Side-chain swaps in a nanobody against a Clostridiaceae helix-turn-helix type 11 domain-containing protein

Target sequence: MSKIGISLKILNILLDENIHKTDEISEKVEIPKRIVRWYINGLLEAGMYIESFTGRYGGYVLKKEYCQNNVYKLLTSKSNIKNSAT

Starting nanobody sequence: EVQLVESGGGLVQPGRSLTLSCAASGFTVSNYKHGWYRQAPGKQRELVAAIGNQGPAYADSVKGRFTISRDNAKNSIYLQMNSLRPEDTALYYCARQGPNGYNDDDAVWGQGTQVTVSS

Here is the predicted structure of the unmutated complex.
């Protein structure tokens, strides 16, 4: 899987703004837990605001209101919330 | 000495509320991210709520029912648990997140406080 494909899969997992465990992300995108951090850092550099909670039981959360780029805000738009509310 | 002490656990009926407290000593809570974790029998420990300088975050299972907060003057972290369910039964731990982003070797854990939700 391409590096951009893995990054987009991780972003898609995080779109609900809930805490997602590192183990969960690692399993879903089929990469080692230590490598998940590298992809998270790439998303941070691209303007996504992701908080990390380190350790065995830790994880990540996207906070859409702190994302810096309008393009990334469009990708994480309120339409997902409307679709979930149905 | 760096220490976290949880309190406020107990036995409650479903639908009721509890407030857990985590008193920190030996460090300033505003310098670190903190979390409330829980471990039910036969399950792995899971992060349910976390707080840092950019505000709170929640697991899907507790979002809308639990509220994490921080009182810097009392050097304490709290978890308000509303609408409690039997599946919330667990040993609840407060933890200070370690500075290393790759493992929990430097995390500080409390000893836990039991929350039991049953009729």
């Amino acid at each position: 899987m391409s590096k951009i494909g893995i990054s987009l899969k991780i972003l898609n997992i995080l779109l609900d703004e809930n805490i997602h465990k590192t183990d969960e992300i690692s399993e879903k995108v089929e990469i080692p837990k230590r490598i998940v951090r590298w992809y998270i850092n790439g998303l941070l550099e691209a303007g996504m605001y992701i908080e990390s909670f380190t350790g065995r039981y830790g994880g990540y959360v996207l906070k859409k209101e702190y994302c810096q780029n309008n393009v990334y805000k469009l990708l994480t738009s309120k339409s997902n919330i409307k679709n979930s509310a149905t | 000495e760096v220490q976290l002490v949880e309190s406020g656990g107990g036995l409650v009926q479903p639908g009721r509320s509890l407030t857990l407290s985590c008193a920190a000593s030996g460090f300033t809570v505003s310098n670190y991210k903190h979390g409330w974790y829980r471990q039910a029998p036969g399950k792995q420990r899971e992060l349910v709520a976390a707080i840092g300088n950019q505000g709170p975050a929640y697991a899907d299972s507790v979002k809308g029912r639990f509220t994490i907060s921080r009182d810097n003057a009392k050097n304490s972290i709290y978890l308000q648990m509303n609408s409690l369910r039997p599946e919330d039964t667990a040993l609840y731990y407060c933890a200070r997140q370690g500075p290393n982003g790759y493992n929990d070797d430097d995390a500080v854990w409390g000893q836990g406080t039991q929350v039991t939700v049953s009729s």

The site on this helix-turn-helix protein centred on strand residues Glu51, Ser52, Phe53 and Val61. Around them lay loop residues Asp16 to Ile19, Tyr49, Thr54 to Tyr57 and Lys63, and the helical Tyr66. The starting nanobody engaged the site through CDR2, CDR3 and its framework. Each chain is numbered sequentially, without an antibody numbering scheme.

All structures and outcomes were computed, and none was measured in an experiment. Each design was built on and compared with the baseline, the best sequence up to that point. Swaps always refer to the nanobody.

1. Gly55Ile + Pro56Ile ranked worse than the starting baseline. Both CDR2 residues had hydrogen-bonded through their backbones to target Lys63, and the new design could not be placed reliably. Glycine and proline have unusual backbone preferences, so replacing them may have distorted the loop.

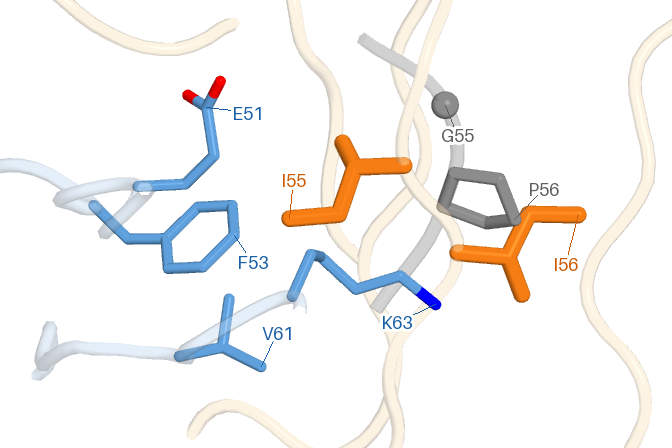
Gly55Ile + Pro56Ile, with old side chains in gray, new ones in orange, and target Glu51, Phe53, Val61 and Lys63 in blue. In every panel, a dashed line is a polar contact in that particular model; the text goes by what most predictions agree on, which may be fewer bonds.

2. Pro56Gln underperformed in silico. Proline had made a backbone hydrogen bond to target Lys63, whereas glutamine gave no dependable model of the complex. The proline ring may have helped hold CDR2 in shape.

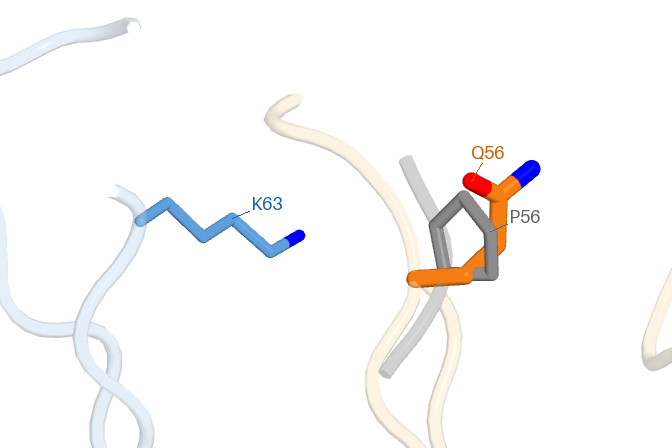
Pro56Gln laid onto the baseline pose, with target Lys63.

3. Gln54Phe was predicted to be advantageous and became the baseline. In CDR2, glutamine had rested against target Tyr49 and made a backbone hydrogen bond to Lys63. Phenylalanine packed against target Tyr49, Glu51, Lys63 and Tyr66, and its backbone bonded to Glu51. Binder Lys33 gained a salt bridge to target Glu51, although binder Gly55 lost its bond to target Lys63. The ring probably covered this tyrosine-lined patch more fully.

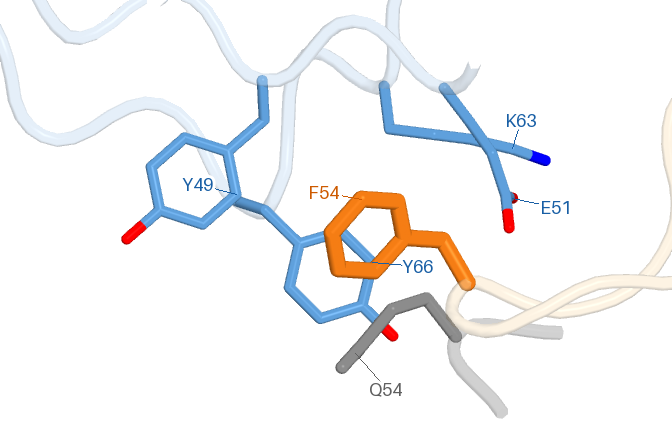
Gln54Phe with target Tyr49, Glu51, Lys63 and Tyr66.

4. Asn100Leu ranked far worse. This CDR3 asparagine had only grazed target Thr54, yet the leucine design had no reliable pose. So slight a contact did not explain so large a drop.

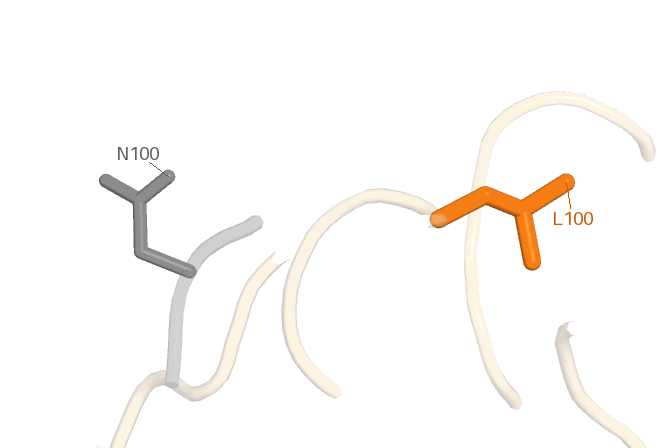
Asn100Leu laid onto the baseline pose, with no target residue near enough to draw.

5. Ala59Ile outperformed the baseline in silico and was carried forward with Phe54. Alanine at this CDR2 position had scarcely reached target Ile19, whereas isoleucine packed against it, suggesting that the longer aliphatic side chain filled a hydrophobic gap. Binder Glu46 also gained a salt bridge to target Lys21.

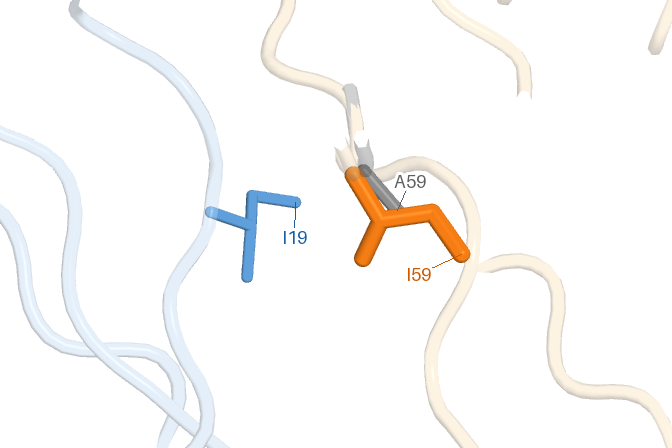
Ala59Ile beside target Ile19.

6. Asn100Arg + Asp104Ile was predicted to be strongly damaging. In CDR3, arginine found no stable partner, and the hydrogen bond from Asp104 to the backbone of target Arg56 gave way to one from the isoleucine backbone to target Thr54. Binder Gln97 also lost its bonds to target Thr54. The loop's polar contacts appeared disrupted, but neither swap could be singled out.

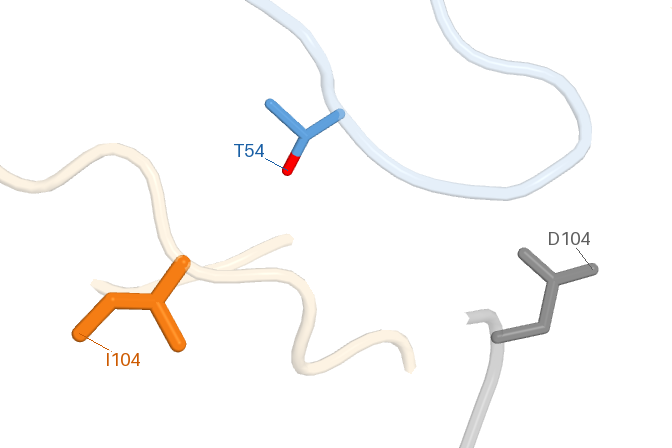
Asp104Ile with target Thr54, the old binder laid onto the new pose.

7. Gln97Ser ranked worse. The CDR3 glutamine had packed against target Phe53 and Thr54 and hydrogen-bonded to the latter. Serine kept no consistent contact, and binder Tyr102 left target Arg37. Losing these interactions with nothing in return probably accounted for the decline.

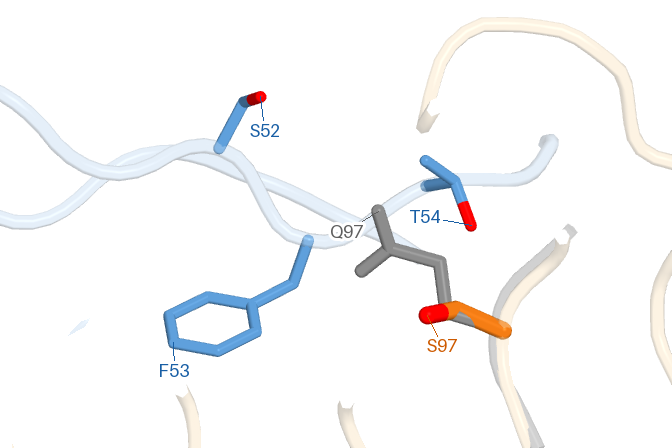
Gln97Ser with target Ser52, Phe53 and Thr54.

8. Asn100Ile underperformed in silico. The marginal contact with target Thr54 disappeared, as did hydrogen bonds from binder Lys63 and Asp104 to the backbones of target Glu17 and Arg56, respectively. Together with the leucine result, this suggested that Asn100 acted indirectly, perhaps by supporting the conformation of CDR3.

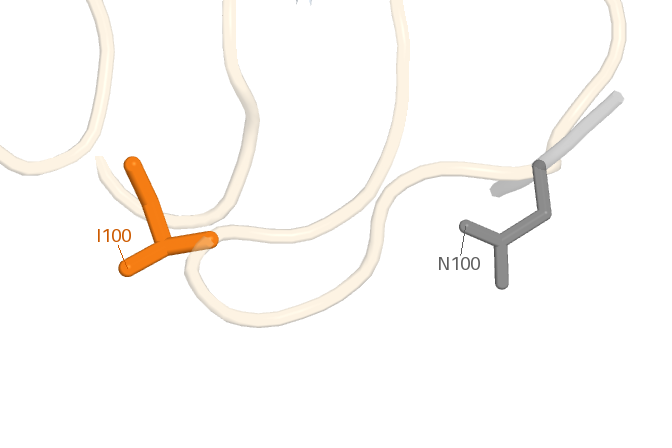
Asn100Ile, the old binder laid onto the new pose, with no target residue near enough to draw.

9. Lys33Thr was predicted to be tolerated, ranking about level with the baseline, and was not kept. The CDR1 lysine had formed a salt bridge with target Glu51, bonded to the backbone of Ser52 and packed against Glu51 and Phe53. Threonine retained only the Phe53 contact. The salt bridge therefore seemed dispensable, although new packing between binder Phe54 and target Phe53 may have compensated.

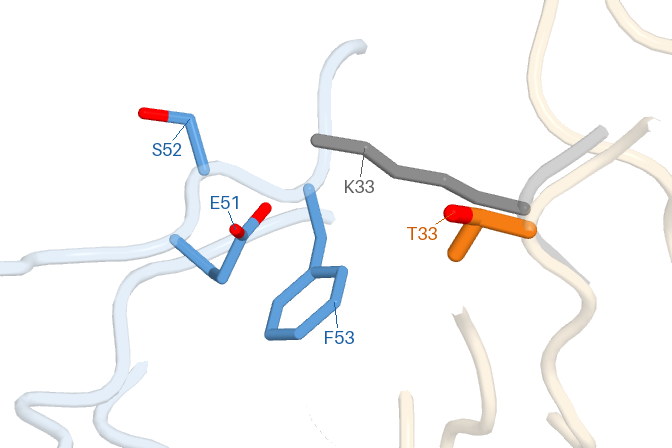
Lys33Thr with target Glu51, Ser52 and Phe53.

10. Gly52Tyr was predicted to be damaging. The CDR2 glycine had lightly brushed target Glu51 and Phe53. Tyrosine made no lasting contact, and binder Lys33 stopped packing against both of those residues. There may have been too little room for a ring so near the target strand.

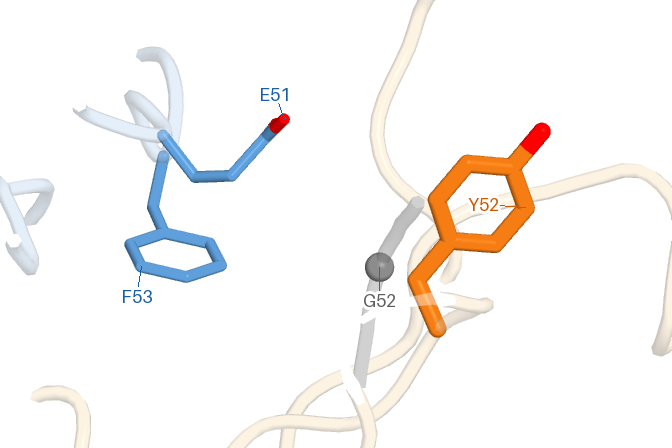
Gly52Tyr with target Glu51 and Phe53.

11. Phe54Thr + Gln97Phe ranked far better and became the baseline, with Ile59 retained. Like phenylalanine before it, binder Thr54 packed against target Tyr49, Glu51 and Tyr66, but it added side-chain hydrogen bonds to Glu51 and Lys63, and its backbone bond moved from Glu51 to Lys63. Binder Phe97 gave up the glutamine's contacts and formed no steady ones of its own. The pose shifted: binder Leu47 reached target Tyr57, binder Gly55 bonded to target Lys63 again, and binder Lys33 lost its salt bridge. A small hydroxyl-bearing residue plausibly suited the two charged target side chains, but the gain could not be divided between the swaps.

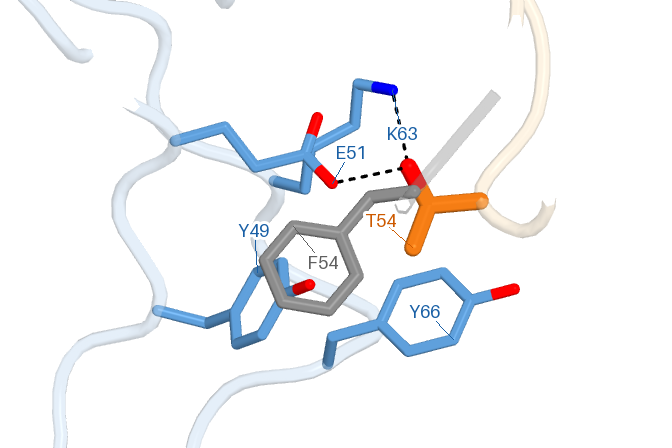
Phe54Thr with target Tyr49, Glu51, Lys63 and Tyr66.

12. Ala57Leu + Asp104Leu underperformed severely in silico. Ala57 in CDR2 had nestled against target Ile19 and Val61, while Asp104 in CDR3 had hydrogen-bonded to the backbone of target Thr54, Arg56 and Tyr57. The new design yielded no trustworthy pose. Crowding at the first position, loss of the carboxylate at the second, or both could have been responsible.

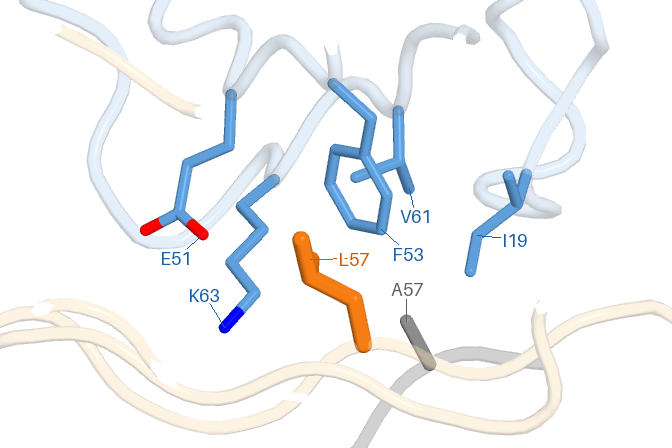
Ala57Leu with target Ile19, Glu51, Phe53, Val61 and Lys63.

13. Gly55Gln + Tyr102Lys ranked far worse. Glutamine kept the CDR2 backbone bond to target Lys63 and added contacts with Tyr66. In CDR3, Tyr102 had lain against target Glu51 and Phe53 and paired backbones with target Thr54, whereas lysine only skimmed target Thr54 and Gly55 in a shifted pose. Lost aromatic packing was a plausible cause, though the swaps were not separated.

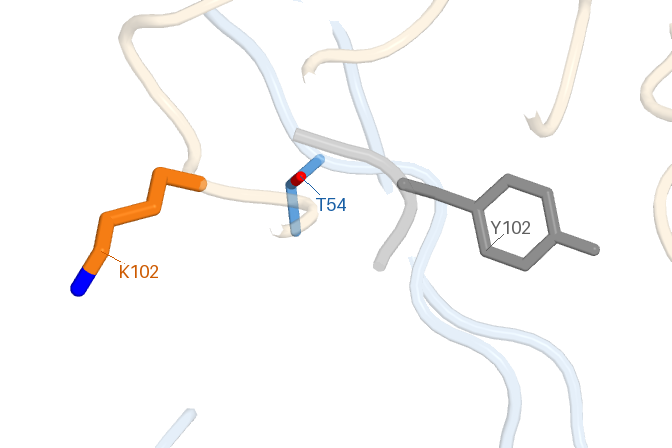
Tyr102Lys with target Thr54, the old binder laid onto the new pose.

14. Thr54His + Gly55Val was predicted to be damaging. Histidine packed against target Tyr49 and Tyr66 and hydrogen-bonded to Tyr49, but lacked the threonine's bonds to target Glu51 and Lys63. Valine kept the backbone bond to target Lys63, packed against it and added a bond to Tyr66. The new CDR2 contacts apparently did not make up for those lost.

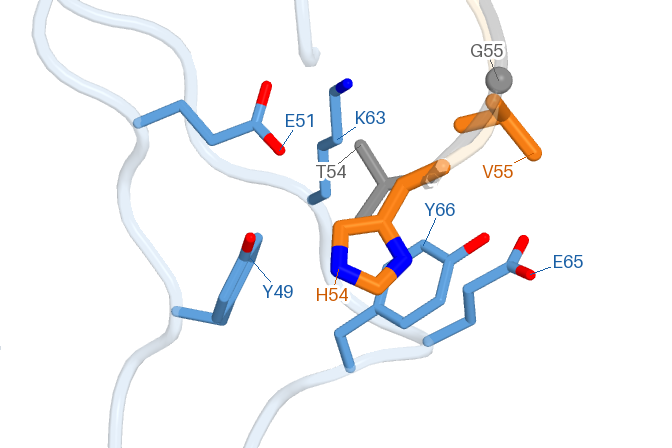
Thr54His + Gly55Val with target Tyr49, Glu51, Lys63, Glu65 and Tyr66.

15. Tyr102Leu + Asp104Ile underperformed by a wide margin in silico. Binder Leu102 had no persistent target contact, and Ile104 barely reached target Gly55. Both CDR3 positions thus lost their backbone pairing with target Thr54, along with their packing. Aliphatic side chains seemed a poor substitute for the ring and carboxylate together.

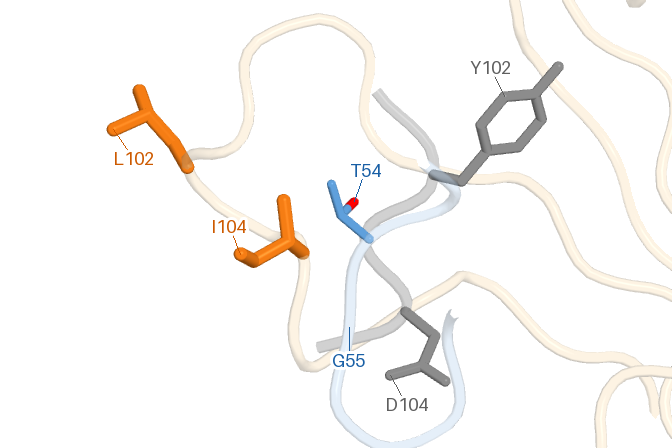
Tyr102Leu + Asp104Ile with target Thr54 and Gly55, the old binder laid onto the new pose.

16. Thr54Val ranked far worse. Valine still packed against target Tyr49 and Tyr66, and also against Lys63, but made none of the threonine's hydrogen bonds to target Glu51 and Lys63. Because valine has nearly the same shape, with a methyl in place of the hydroxyl, this was the clearest indication that the hydroxyl mattered in this baseline.

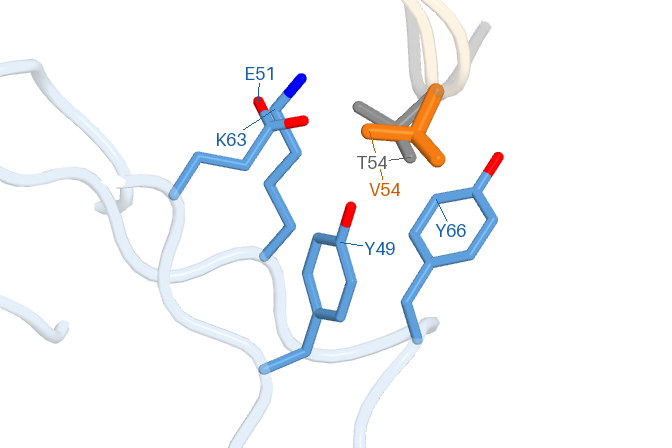
Thr54Val with target Tyr49, Glu51, Lys63 and Tyr66.

17. Tyr58Asn was predicted to be highly damaging. Both residues paired their CDR2 backbone with that of target Ile19, so the direct contact did not explain the result. The pose shifted, however, and framework Leu47 came away from target Phe53 and Tyr57. The tyrosine ring may have supported the nanobody's own binding surface.

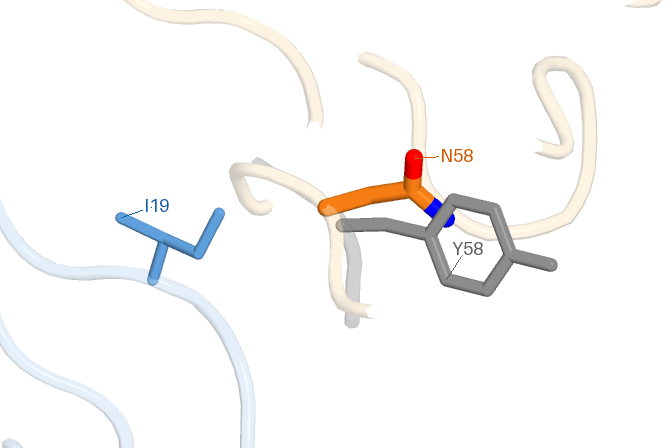
Tyr58Asn beside target Ile19.

18. Tyr102His ranked far below the baseline. Histidine preserved neither the packing against target Glu51 and Phe53 nor the backbone bond to target Thr54. Binder Lys33 regained its salt bridge to target Glu51 without rescuing the design. A smaller, more polar ring was apparently insufficient to seat CDR3 against the strand.

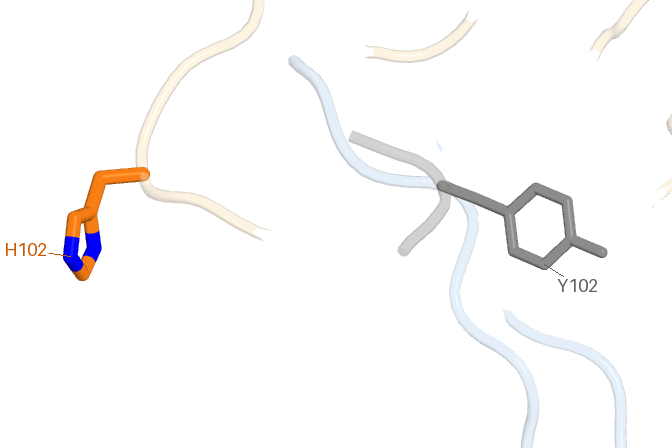
Tyr102His, the old binder laid onto the new pose, with no target residue near enough to draw.

19. Pro56Ile underperformed sharply in silico. Both residues made only glancing contact with target Lys63, but the neighbouring binder Gly55 lost its backbone bond to that lysine, and binder Asp104 stopped packing against target Arg56. As in designs 1 and 2, the result was consistent with proline shaping CDR2.

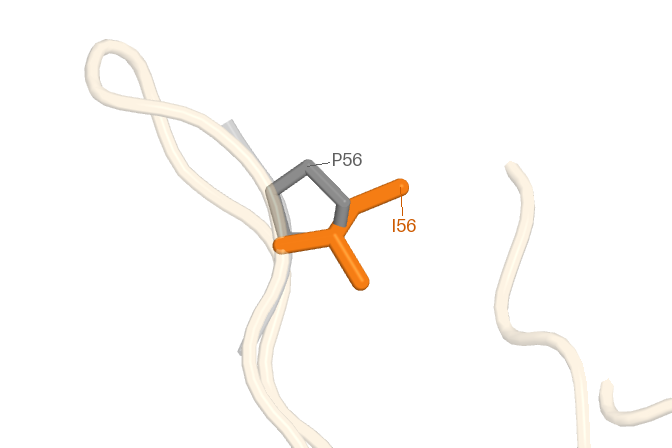
Pro56Ile, with no target residue near enough to draw.

The best overall was design 11, which differed from the start by Gln54Thr + Ala59Ile + Gln97Phe. It ranked far better than the starting nanobody, and its interface was predicted with confidence.

Final nanobody sequence: EVQLVESGGGLVQPGRSLTLSCAASGFTVSNYKHGWYRQAPGKQRELVAAIGNTGPAYIDSVKGRFTISRDNAKNSIYLQMNSLRPEDTALYYCARFGPNGYNDDDAVWGQGTQVTVSS

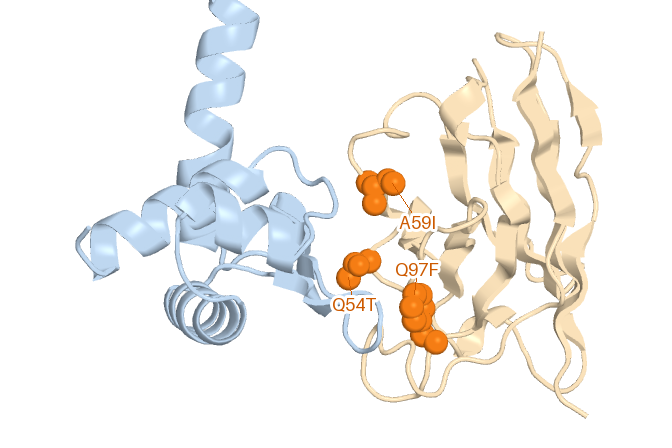
The whole final complex, with the target in pale blue, the binder in pale orange and the side chains that differ from the start as orange spheres.

The predictions favored a binder that combined close packing with specific hydrogen bonds. In CDR2, the preferred design had threonine at position 54, bonding to target Glu51 and Lys63 while lying against Tyr49 and Tyr66. Binder Ala57 and the larger hydrophobic Ile59 covered target Ile19, and framework Leu47 spanned target Ile19, Phe53 and Tyr57. In CDR3, the predictions favored tyrosine at 102 against target Glu51 and Phe53, and aspartate at 104 along the backbone of the target's Thr54 to Tyr57 loop. Binder Asp104 was only ever changed alongside another residue, and the contribution of Phe97 was likewise never isolated.

The predictions disfavored removing the hydroxyl of binder Thr54, replacing Tyr102 or putting a bulky ring at Gly52. They also favored keeping binder Pro56, Tyr58 and Asn100, whose side chains made little contact with the target but may have maintained loop shape. Replacements of binder Gly55 fared poorly, though only paired swaps were tried. By contrast, the salt bridge from binder Lys33 to target Glu51 appeared optional and was absent from the best-ranked design.